# Minibinder mutations against a cobalamin-binding protein

Target, cobalamin-binding protein from *Sedimentisphaera* (possibly a single domain of it): MRSKINVGSKINGELTEYVDHLVQGHTSYCQNTVSELLSKGWGVLDIFENLFYPSMVVVGERWEKNELSVAQEHIATCITETLITGLYPKIIQEKRAFSGLKAIIACIENEHHQLGTKMISYLLELWGIQAIHLGADVPRTDLMILTKTEKPDFIMFSITIYSNMPIFIETAKQLYSISPESEIIAGGQAFYNMQSRLNLPRNAKIFKTLTNLKNYIDLRLEK

Starting minibinder, the first incumbent: MFTDEEISEAKREYRELYREWKKYIKKYGLGDLTEEEYEESFRNDLRNNPDYYSHLRGLFRYF

Co-folded model of the target and the binder:
């Protein structure tokens, strides 16, 4: 309820104003918004799920409606990445003790949207999990080699493009065959309309929100 | 603004992408999306890859 409703009708005006500044390159305004929310008690997860993610959804919607240019979308993306990075000192200050667990985080082949994976990697560090972030468009063979070397507890993906689902499913099957003990975790905008079970290996789980991911990780760490 | 010829070509591209997608439904367990549900998922792709899909911006106004 809270994550979906934080951008309700009254909050939509604040999100709309934020996006207006975001696409205009007003970095200081956007930073001040983040700082204000932090001073009001928002955590990093709240900022990611209730400001950064919804703002980028709005940017995409406005682009489709011909209300902003591709250049403005790039401006918004670049500022948002800068603001994510600017939260890293807070992550270091507040992070839990190392849990002993390790995660690889990557964008699959043909997936170039790093904001989701960057946010996940920062949250994993906050939660005491070693995060190995590979970035965008990771070749499948390199992912398999690293998985065998690192033997991670988790392999995590943020899938933004729905048409990349076949690549994700094939990658998950290959990961299961070489490292069945690793949990495969995925989320992102591509799962928006998932109405049936994907043909995924049994070590794969899909989370539609960062809050649900956190709840799962908390349970996993209690074991 | 799209010309009539540009609209026709963009619609043809969309329909071909939809036909290719249907081949993957059973293979990957992608769900039996209605045409409307596929359209919404495709619009998500447009919105999140504007560099690649700029030639299809606004297409669904004509459907």
């Amino acid at each position: 309820m809270r994550s979906k409703i934080n951008v309700g009708s009254k909050i939509n005006g604040e999100l709309t104003e934020y996006v207006d500044h975001l696409v205009q390159g007003h970095t200081s305004y956007c930073q001040n918004t983040v700082s204000e929310l932090l001073s009001k008690g928002w955590g990093v997860l709240d900022i990611f799920e209730n400001l950064f993610y919804p703002s980028m959804v709005v940017v995409g919607e406005r682009w489709e409606k011909n209300e902003l240019s591709v250049a403005q979308e790039h401006i918004a993306t670049c500022i948002t990445e800068t603001l994510i990075t600017g939260l890293y000192p807070k992550i270091i200050q507040e992070k839990r003790a190392f849990s002993g667990l390790k995660a690889i985080i990557a964008c699959i082949e043909n997936e170039h949207h790093q904001l989701g994976t960057k946010m996940i990697s920062y949250l994993l560090e906050l939660w005491g999990i070693q995060a190995i972030h590979l970035g965008a468009d990771v070749p499948r063979t390199d992912l398999m080699i690293l998985t065998k070397t690192e033997k991670p507890d988790f392999i995590m993906f943020s899938i933004t493009i729905y048409s990349n689902m076949p690549i994700f499913i094939e990658t998950a099957k290959q990961l299961y065959s070489i490292s069945p003990e690793s949990e495969i975790i995925a989320g992102g905008q591509a799962f928006y309309n998932m109405q049936s079970r994907l043909n995924l290996p049994r070590n794969a789980k899909i989370f539609k929100t960062l809050t649900n991911l956190k709840n799962y990780i908390d349970l996993r760490l209690e074991k | 603004m799209f010309t009539d010829e540009e609209i026709s070509e963009a619609k043809r591209e969309y329909r071909e992408l939809y036909r290719e997608w249907k081949k993957y439904i059973k293979k990957y367990g992608l769900g039996d999306l209605t045409e409307e549900e596929y359209e919404e998922s495709f619009r998500n792709d447009l919105r999140n890859n504007p560099d690649y899909y700029s030639h299809l911006r606004g297409l669904f106004r004509y459907f």

The structures and binding effects on this page are plausible, but they are computed predictions, not measurements.

## Round 1: p.Tyr38Trp, p.Ser41Ala and p.Arg47Phe

The p.Tyr38Trp, p.Ser41Ala and p.Arg47Phe variant is predicted to bind the target worse, so the starting design stays the incumbent. All three positions are in the binder's helix 2. Tyr38 and Ser41 both rest against the target's Tyr162, and Ser41 also hydrogen-bonds to the target's Asn193. Arg47 lies over Gly60, Glu61 and Glu64 of the target and forms a salt bridge with Glu64. The model finds no reliable placement for the variant, so its new contacts are unknown. A likely factor is charge: Phe cannot pair with Glu64 as Arg does. The three effects cannot be separated.

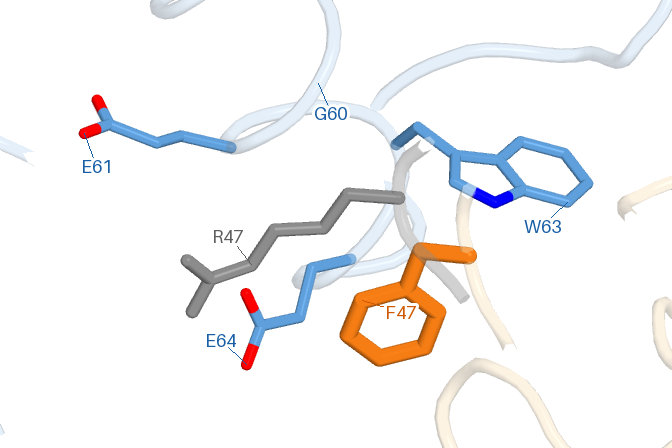
Close-up of p.Arg47Phe, with the old side chain in gray, the new one in orange and the target's Gly60, Glu61, Trp63 and Glu64 in blue. Only one of the repeated predictions is pictured each time, with dashes for its possible hydrogen bonds; some don't hold up in repeat predictions, and the text doesn't count them.

## Round 2: p.Asp32Pro, p.Glu37Ile and p.Asp45Phe

Once p.Asp32Pro, p.Glu37Ile and p.Asp45Phe are introduced, the minibinder becomes a much weaker binder by prediction, and the incumbent is unchanged. Asp32, in a loop, has no steady contact with the target. Glu37, in helix 2, hydrogen-bonds to the target's Asn193 through its own backbone. Asp45, also in helix 2, has the richest set of contacts: it packs against Ile161 and Tyr162, and its side chain hydrogen-bonds to Ser163 and to the backbone of Tyr162 and Ser163. The variant's pose is unreliable. Phe at 45 cannot make those side-chain hydrogen bonds, which probably contributes, though the mutations are not tested apart.

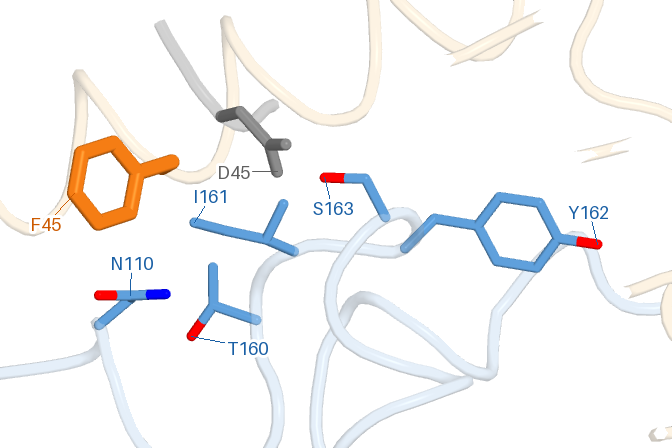
Close-up of p.Asp45Phe, with the target's Asn110, Thr160, Ile161, Tyr162 and Ser163.

## Round 3: p.Glu40Asp, p.Asn44Arg and p.Pro50Thr

With p.Glu40Asp, p.Asn44Arg and p.Pro50Thr in place, predicted binding rises, and all three mutations are carried forward. In helix 2, Glu40 packs against the target's Tyr192, while the shorter Asp40 hydrogen-bonds to Asn193 instead. Asn44 gives up a hydrogen bond to the backbone of Thr160 and its packing on Gln189; Arg44 reaches Tyr192. In helix 3, Pro50 touches Trp63 and Glu73, and Thr50 keeps only Trp63. Glu37 now packs on Asn193 as well. Contacts are exchanged rather than simply added, so they do not show which mutation helps.

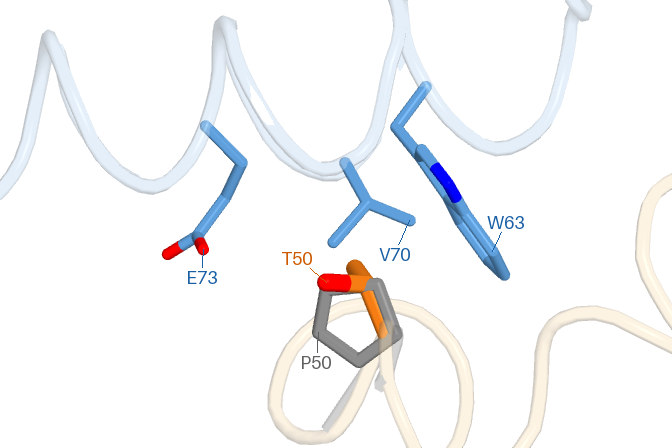
Close-up of p.Pro50Thr, with the target's Trp63, Val70 and Glu73.

## Round 4: p.Asp32Glu, p.Arg43Ile and p.Leu46Met

The p.Asp32Glu, p.Arg43Ile and p.Leu46Met variant is predicted to be a far weaker binder than the incumbent, which stays in place. Asp32 only grazes the target's Arg197. Arg43, in helix 2, forms a salt bridge with the target's Glu64, and Leu46, one turn along, packs against Trp63 and Glu64. No trustworthy pose emerges for the variant. Ile carries no charge, so it cannot replace the salt bridge, and this is a plausible part of the loss. The round does not isolate it from the other two changes.

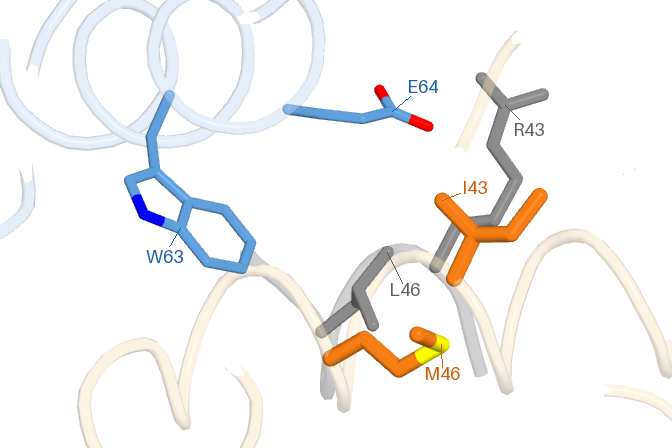
Close-up of p.Leu46Met and p.Arg43Ile, with the target's Trp63 and Glu64.

## Round 5: p.Arg57Gln

Predicted effect of p.Arg57Gln in the binder: it strengthens binding to the target. It becomes part of the incumbent, and as the only mutation it earns the credit. Arg57, in a loop, packs on the target's Trp63, Glu64 and Asn66 and hydrogen-bonds to Asn66 and to the backbone of Leu68. Gln57 no longer packs on Glu64, but hydrogen-bonds to Trp63 and to the backbone of Trp63 and Leu68. Perhaps a smaller, neutral side chain that can still hydrogen-bond suits this polar patch better. Elsewhere, Ile25 gains Tyr162 and Ser163, while Trp21 loses its hydrogen bond to Tyr162.

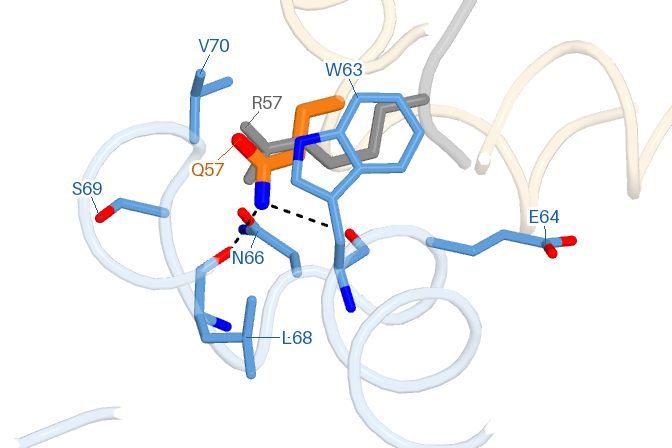
Close-up of p.Arg57Gln, with the target's Trp63, Glu64, Asn66, Leu68, Ser69 and Val70.

## Round 6: p.Glu37Leu, p.Arg43His and p.Arg47Asn

The complex between the target and the p.Glu37Leu, p.Arg43His and p.Arg47Asn variant is predicted to bind much less tightly than the incumbent, which is kept. Before the change, Glu37 contacts the target's Asn193 and hydrogen-bonds to Gln195, while Arg43 and Arg47 each form a salt bridge with Glu64. The variant has no dependable pose to compare. Asn is neutral and His is at most weakly charged near neutral pH, so weaker pairing with Glu64 is a reasonable suspect. The share due to each mutation remains open.

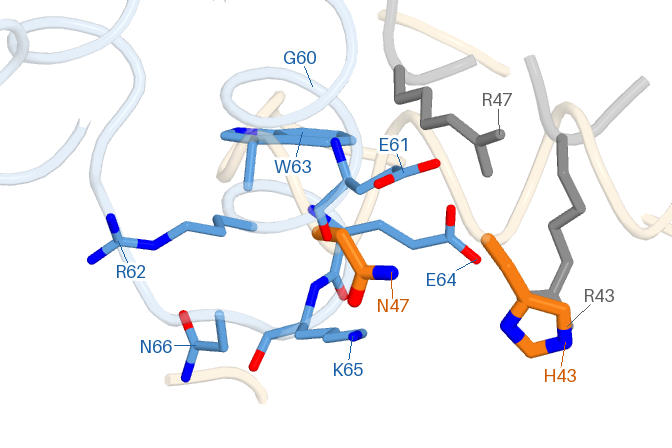
Close-up of p.Arg47Asn and p.Arg43His, with the variant laid onto the earlier design's pose and the target's Gly60, Glu61, Arg62, Trp63, Glu64, Lys65 and Asn66.

## Round 7: p.Glu37Gln, p.Arg44Asn and p.Thr50Arg

The p.Glu37Gln, p.Arg44Asn and p.Thr50Arg variant is expected to bind the target worse, and the incumbent stands. Gln37 still packs on the target's Asn193 but loses the hydrogen bonds to Asn193 and Gln195. Asn44 regains the hydrogen bond to the backbone of Thr160 and gives up Tyr192. Arg50 keeps Trp63 and adds a salt bridge with Glu73. That new charge pair does not rescue the combination, perhaps because losses at the other positions outweigh it.

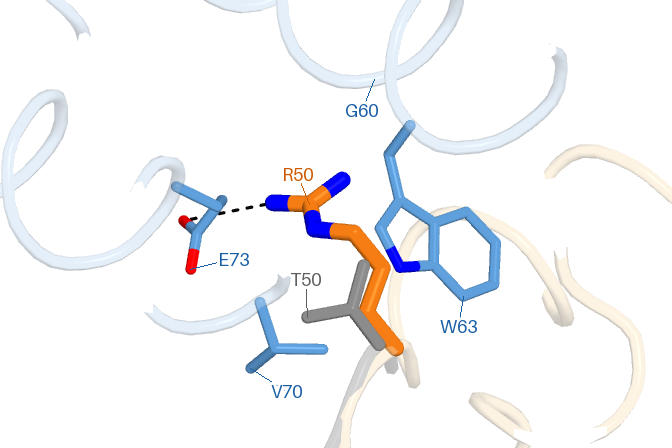
Close-up of p.Thr50Arg, with the target's Gly60, Trp63, Val70 and Glu73.

## Round 8: p.Ile25Leu, p.Leu33Met and p.Thr50Ile

Once p.Ile25Leu, p.Leu33Met and p.Thr50Ile are introduced, the minibinder becomes a weaker binder in the model, and none is kept. In helix 1, Ile25 packs on the target's Tyr162 and Ser163, whereas Leu25 makes only marginal contact with Tyr162 and Met194. In the loop, Met33 touches the same Tyr162 and Asn193 as Leu33. Ile50 keeps Trp63 and adds Val70 and Glu73. The poorer fit of Leu25 may matter, but the round does not prove it.

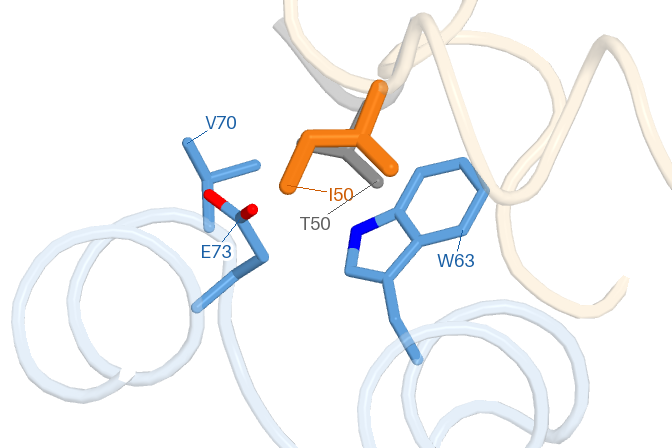
Close-up of p.Thr50Ile, with the target's Trp63, Val70 and Glu73.

## Round 9: p.Ser41Thr, p.Asp45Asn and p.Asn49Asp

With p.Ser41Thr, p.Asp45Asn and p.Asn49Asp in place, predicted binding falls sharply, and the incumbent remains. Ser41 packs on the target's Tyr162 and hydrogen-bonds to Asn193. Asp45 keeps its hydrogen bonds around Tyr162 and Ser163, and Asn49, in a loop, scarcely meets Ile161. The variant's pose is too uncertain to read. Asn45 is close to Asp in size but lacks its negative charge, so that charge may be important here. The added bulk at 41 is an equally open possibility.

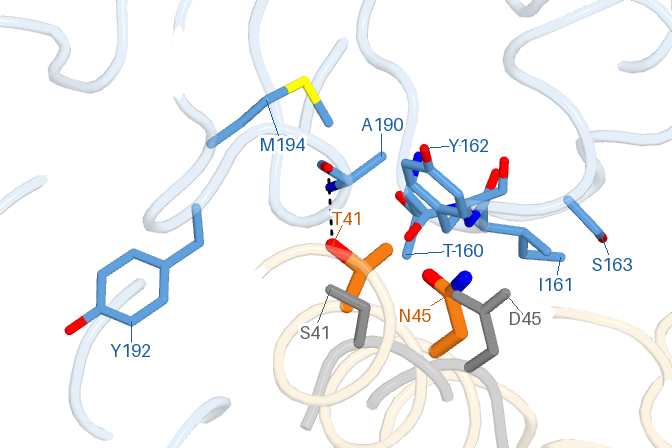
Close-up of p.Asp45Asn and p.Ser41Thr, with the target's Thr160, Ile161, Tyr162, Ser163, Ala190, Tyr192 and Met194.

## Round 10: p.Asp40Glu, p.Gln57Arg and p.Phe60Leu

The p.Asp40Glu, p.Gln57Arg and p.Phe60Leu variant is a far weaker binder than the incumbent by prediction, so the incumbent holds. Glu40 retains the hydrogen bond to the target's Asn193. Arg57 loses the hydrogen bonds to Trp63 but gains one to Asn66. Phe60, in a loop, packs on Trp63 and Glu64, and Leu60 touches only Glu64. Losing an aromatic side chain beside Trp63 is a likely cost. The return to Arg57 also fits the loss, given the gain from its replacement in round 5.

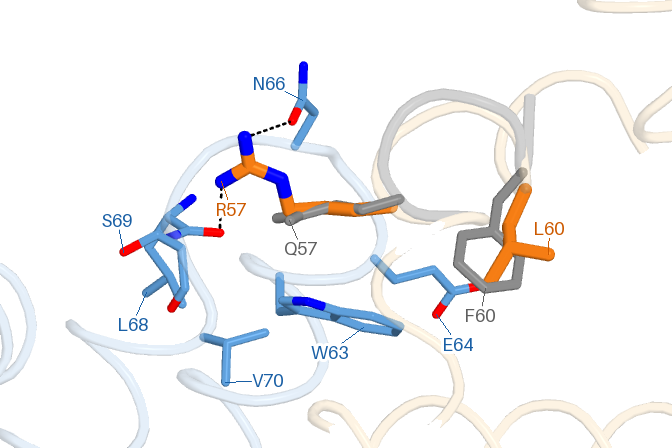
Close-up of p.Gln57Arg and p.Phe60Leu, with the target's Trp63, Glu64, Asn66, Leu68, Ser69 and Val70.

## Round 11: p.Tyr28His, p.Leu33Met and p.Leu46Ile

Predicted effect of p.Tyr28His, p.Leu33Met and p.Leu46Ile in the binder: together they strengthen binding to the target, and all three join the incumbent. His28, in helix 1, packs on the target's Pro166 just as Tyr28 does. Met33 again matches Leu33, touching Tyr162 and Asn193. In helix 2, Leu46 hardly reaches Trp63, while Ile46 packs on it, and Arg47 drops its own contact there. Better nonpolar contact at 46 is a possible reason, but the mutations arrive together.

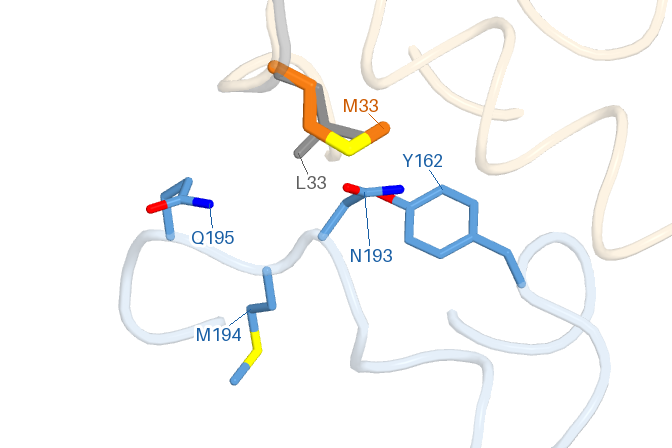
Close-up of p.Leu33Met, with the target's Tyr162, Asn193, Met194 and Gln195.

## Round 12: p.His28Lys, p.Glu37Arg and p.Phe60Tyr

The complex between the target and the p.His28Lys, p.Glu37Arg and p.Phe60Tyr variant is predicted to bind far less tightly than the incumbent, which is unchanged. Lys28 still packs on the target's Pro166. Arg37 exchanges packing on Asn193 for hydrogen bonds to Gln195 and the backbone of Asn193. Tyr60 keeps Glu64 but loses Trp63, as Leu60 does in round 10. That repeated loss may be part of the explanation, although the contacts alone do not account for so large a drop.

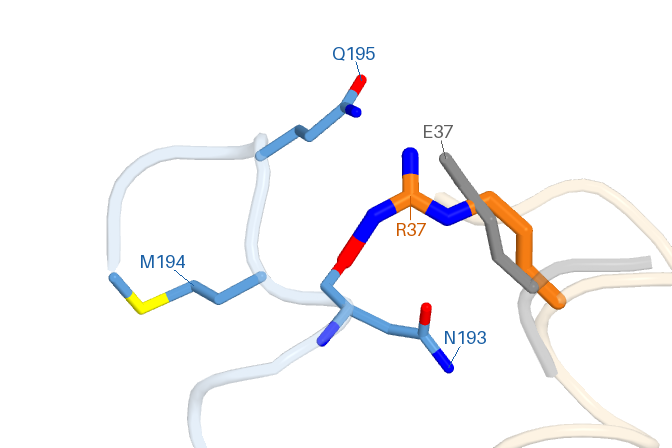
Close-up of p.Glu37Arg, with the target's Asn193, Met194 and Gln195.

## Round 13: p.Ile25Phe, p.Asp32Thr and p.Thr50Trp

The p.Ile25Phe, p.Asp32Thr and p.Thr50Trp variant is predicted to bind the target much worse, and no mutation is carried forward. Phe25 keeps the target's Tyr162 and Ser163 and adds Pro166. Position 32 has no steady contact before or after. Trp50 keeps Trp63 and adds Val70 and Glu73, while Trp21 loses Ser163 and Gln57 loses its side-chain hydrogen bond to Trp63. The larger side chains may disturb their surroundings, so extra contact at 25 and 50 does not pay off here.

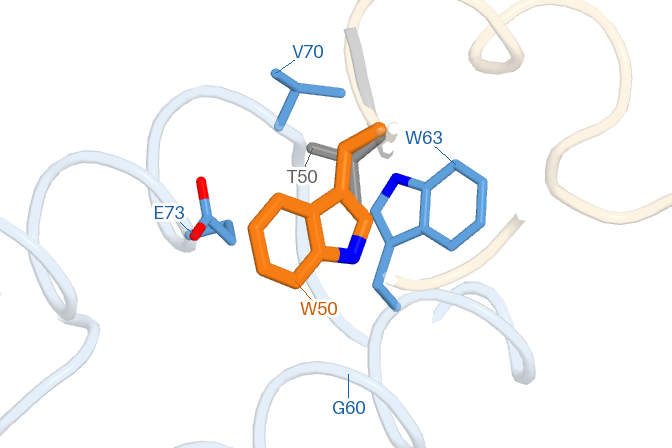
Close-up of p.Thr50Trp, with the target's Gly60, Trp63, Val70 and Glu73.

## Round 14: p.Arg43Tyr

Once p.Arg43Tyr is introduced, the minibinder becomes a much weaker binder by prediction, and Arg43 stays in the incumbent. Arg43 forms a salt bridge with the target's Glu64. Tyr43 packs on Glu64 and Arg2 instead, and the binder's Arg47 picks up a salt bridge with Glu61. With only one mutation, the loss belongs to position 43. The natural inference is that neutral Tyr cannot replace the charge pairing with Glu64.

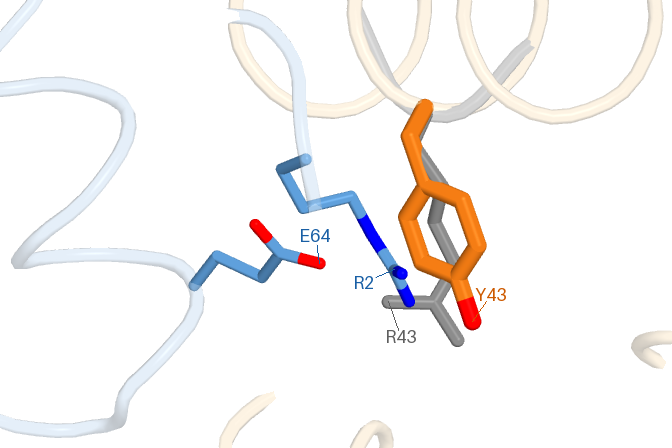
Close-up of p.Arg43Tyr, with the target's Arg2 and Glu64.

## Round 15: p.Met33Phe, p.Glu37Gln and p.Asp40Leu

With p.Met33Phe, p.Glu37Gln and p.Asp40Leu in place, predicted binding falls, and the incumbent is retained. Phe33 keeps the target's Tyr162 and Asn193 and adds Gln195. Gln37 has no steady contact, where Glu37 packs on Asn193. Leu40 merely brushes Asn193, where Asp40 hydrogen-bonds to it. A nonpolar side chain cannot make that hydrogen bond, which probably contributes, though the three changes are not separated.

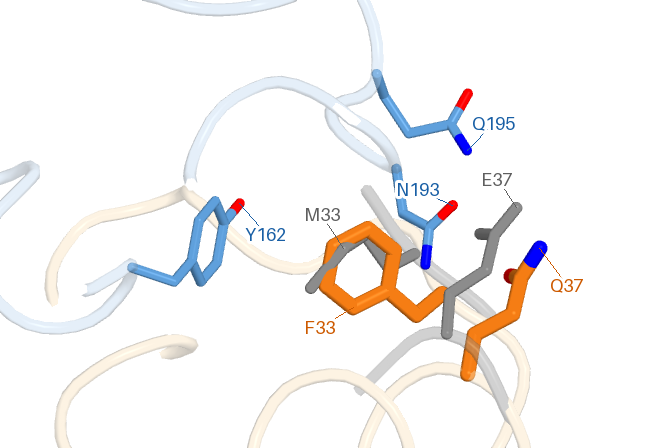
Close-up of p.Met33Phe and p.Glu37Gln, with the target's Tyr162, Asn193 and Gln195.

## Final design

The last incumbent is the overall best, and is predicted to bind far better than the starting design. It carries p.Tyr28His, p.Leu33Met, p.Glu40Asp, p.Asn44Arg, p.Leu46Ile, p.Pro50Thr and p.Arg57Gln.

Final minibinder: MFTDEEISEAKREYRELYREWKKYIKKHGLGDMTEEEYEDSFRRDIRNNTDYYSHLQGLFRYF

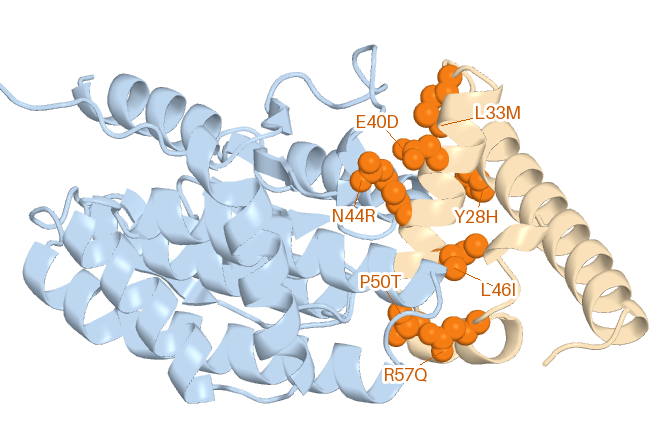
The whole final complex, with the target in pale blue, the binder in pale orange and the side chains that differ from the start as orange spheres.

## What this target wants from a binder

The predictions most clearly favor two choices, each tested alone: Arg at 43, paired with the target's Glu64, and Gln rather than Arg at 57, beside Trp63, Asn66 and Leu68.

Other preferences come from combined mutations and are less certain. Helix 2 seems to want Arg at 47 for Glu64, Asp at 45 for the Tyr162 and Ser163 region, and small, polar Ser at 41 near Tyr162 and Asn193. Every tested replacement of Glu37 sits in a losing combination, so keeping it is prudent. Asp40 and Arg44 appear in the best design, facing Asn193 and Tyr192.

Around the target's Trp63, Phe at 60 and Ile at 46 look suitable. Thr at 50 fares better than the larger Arg, Ile or Trp, even though each of those adds contacts. Ile at 25 is also worth keeping against Tyr162 and Ser163. Met33 appears in both a losing and a winning combination, so its own value is unclear, as is that of His28.

The predictions advise against removing charge opposite Glu64, placing nonpolar groups where Asp45 or Asp40 hydrogen-bonds, and enlarging side chains simply to gain contacts.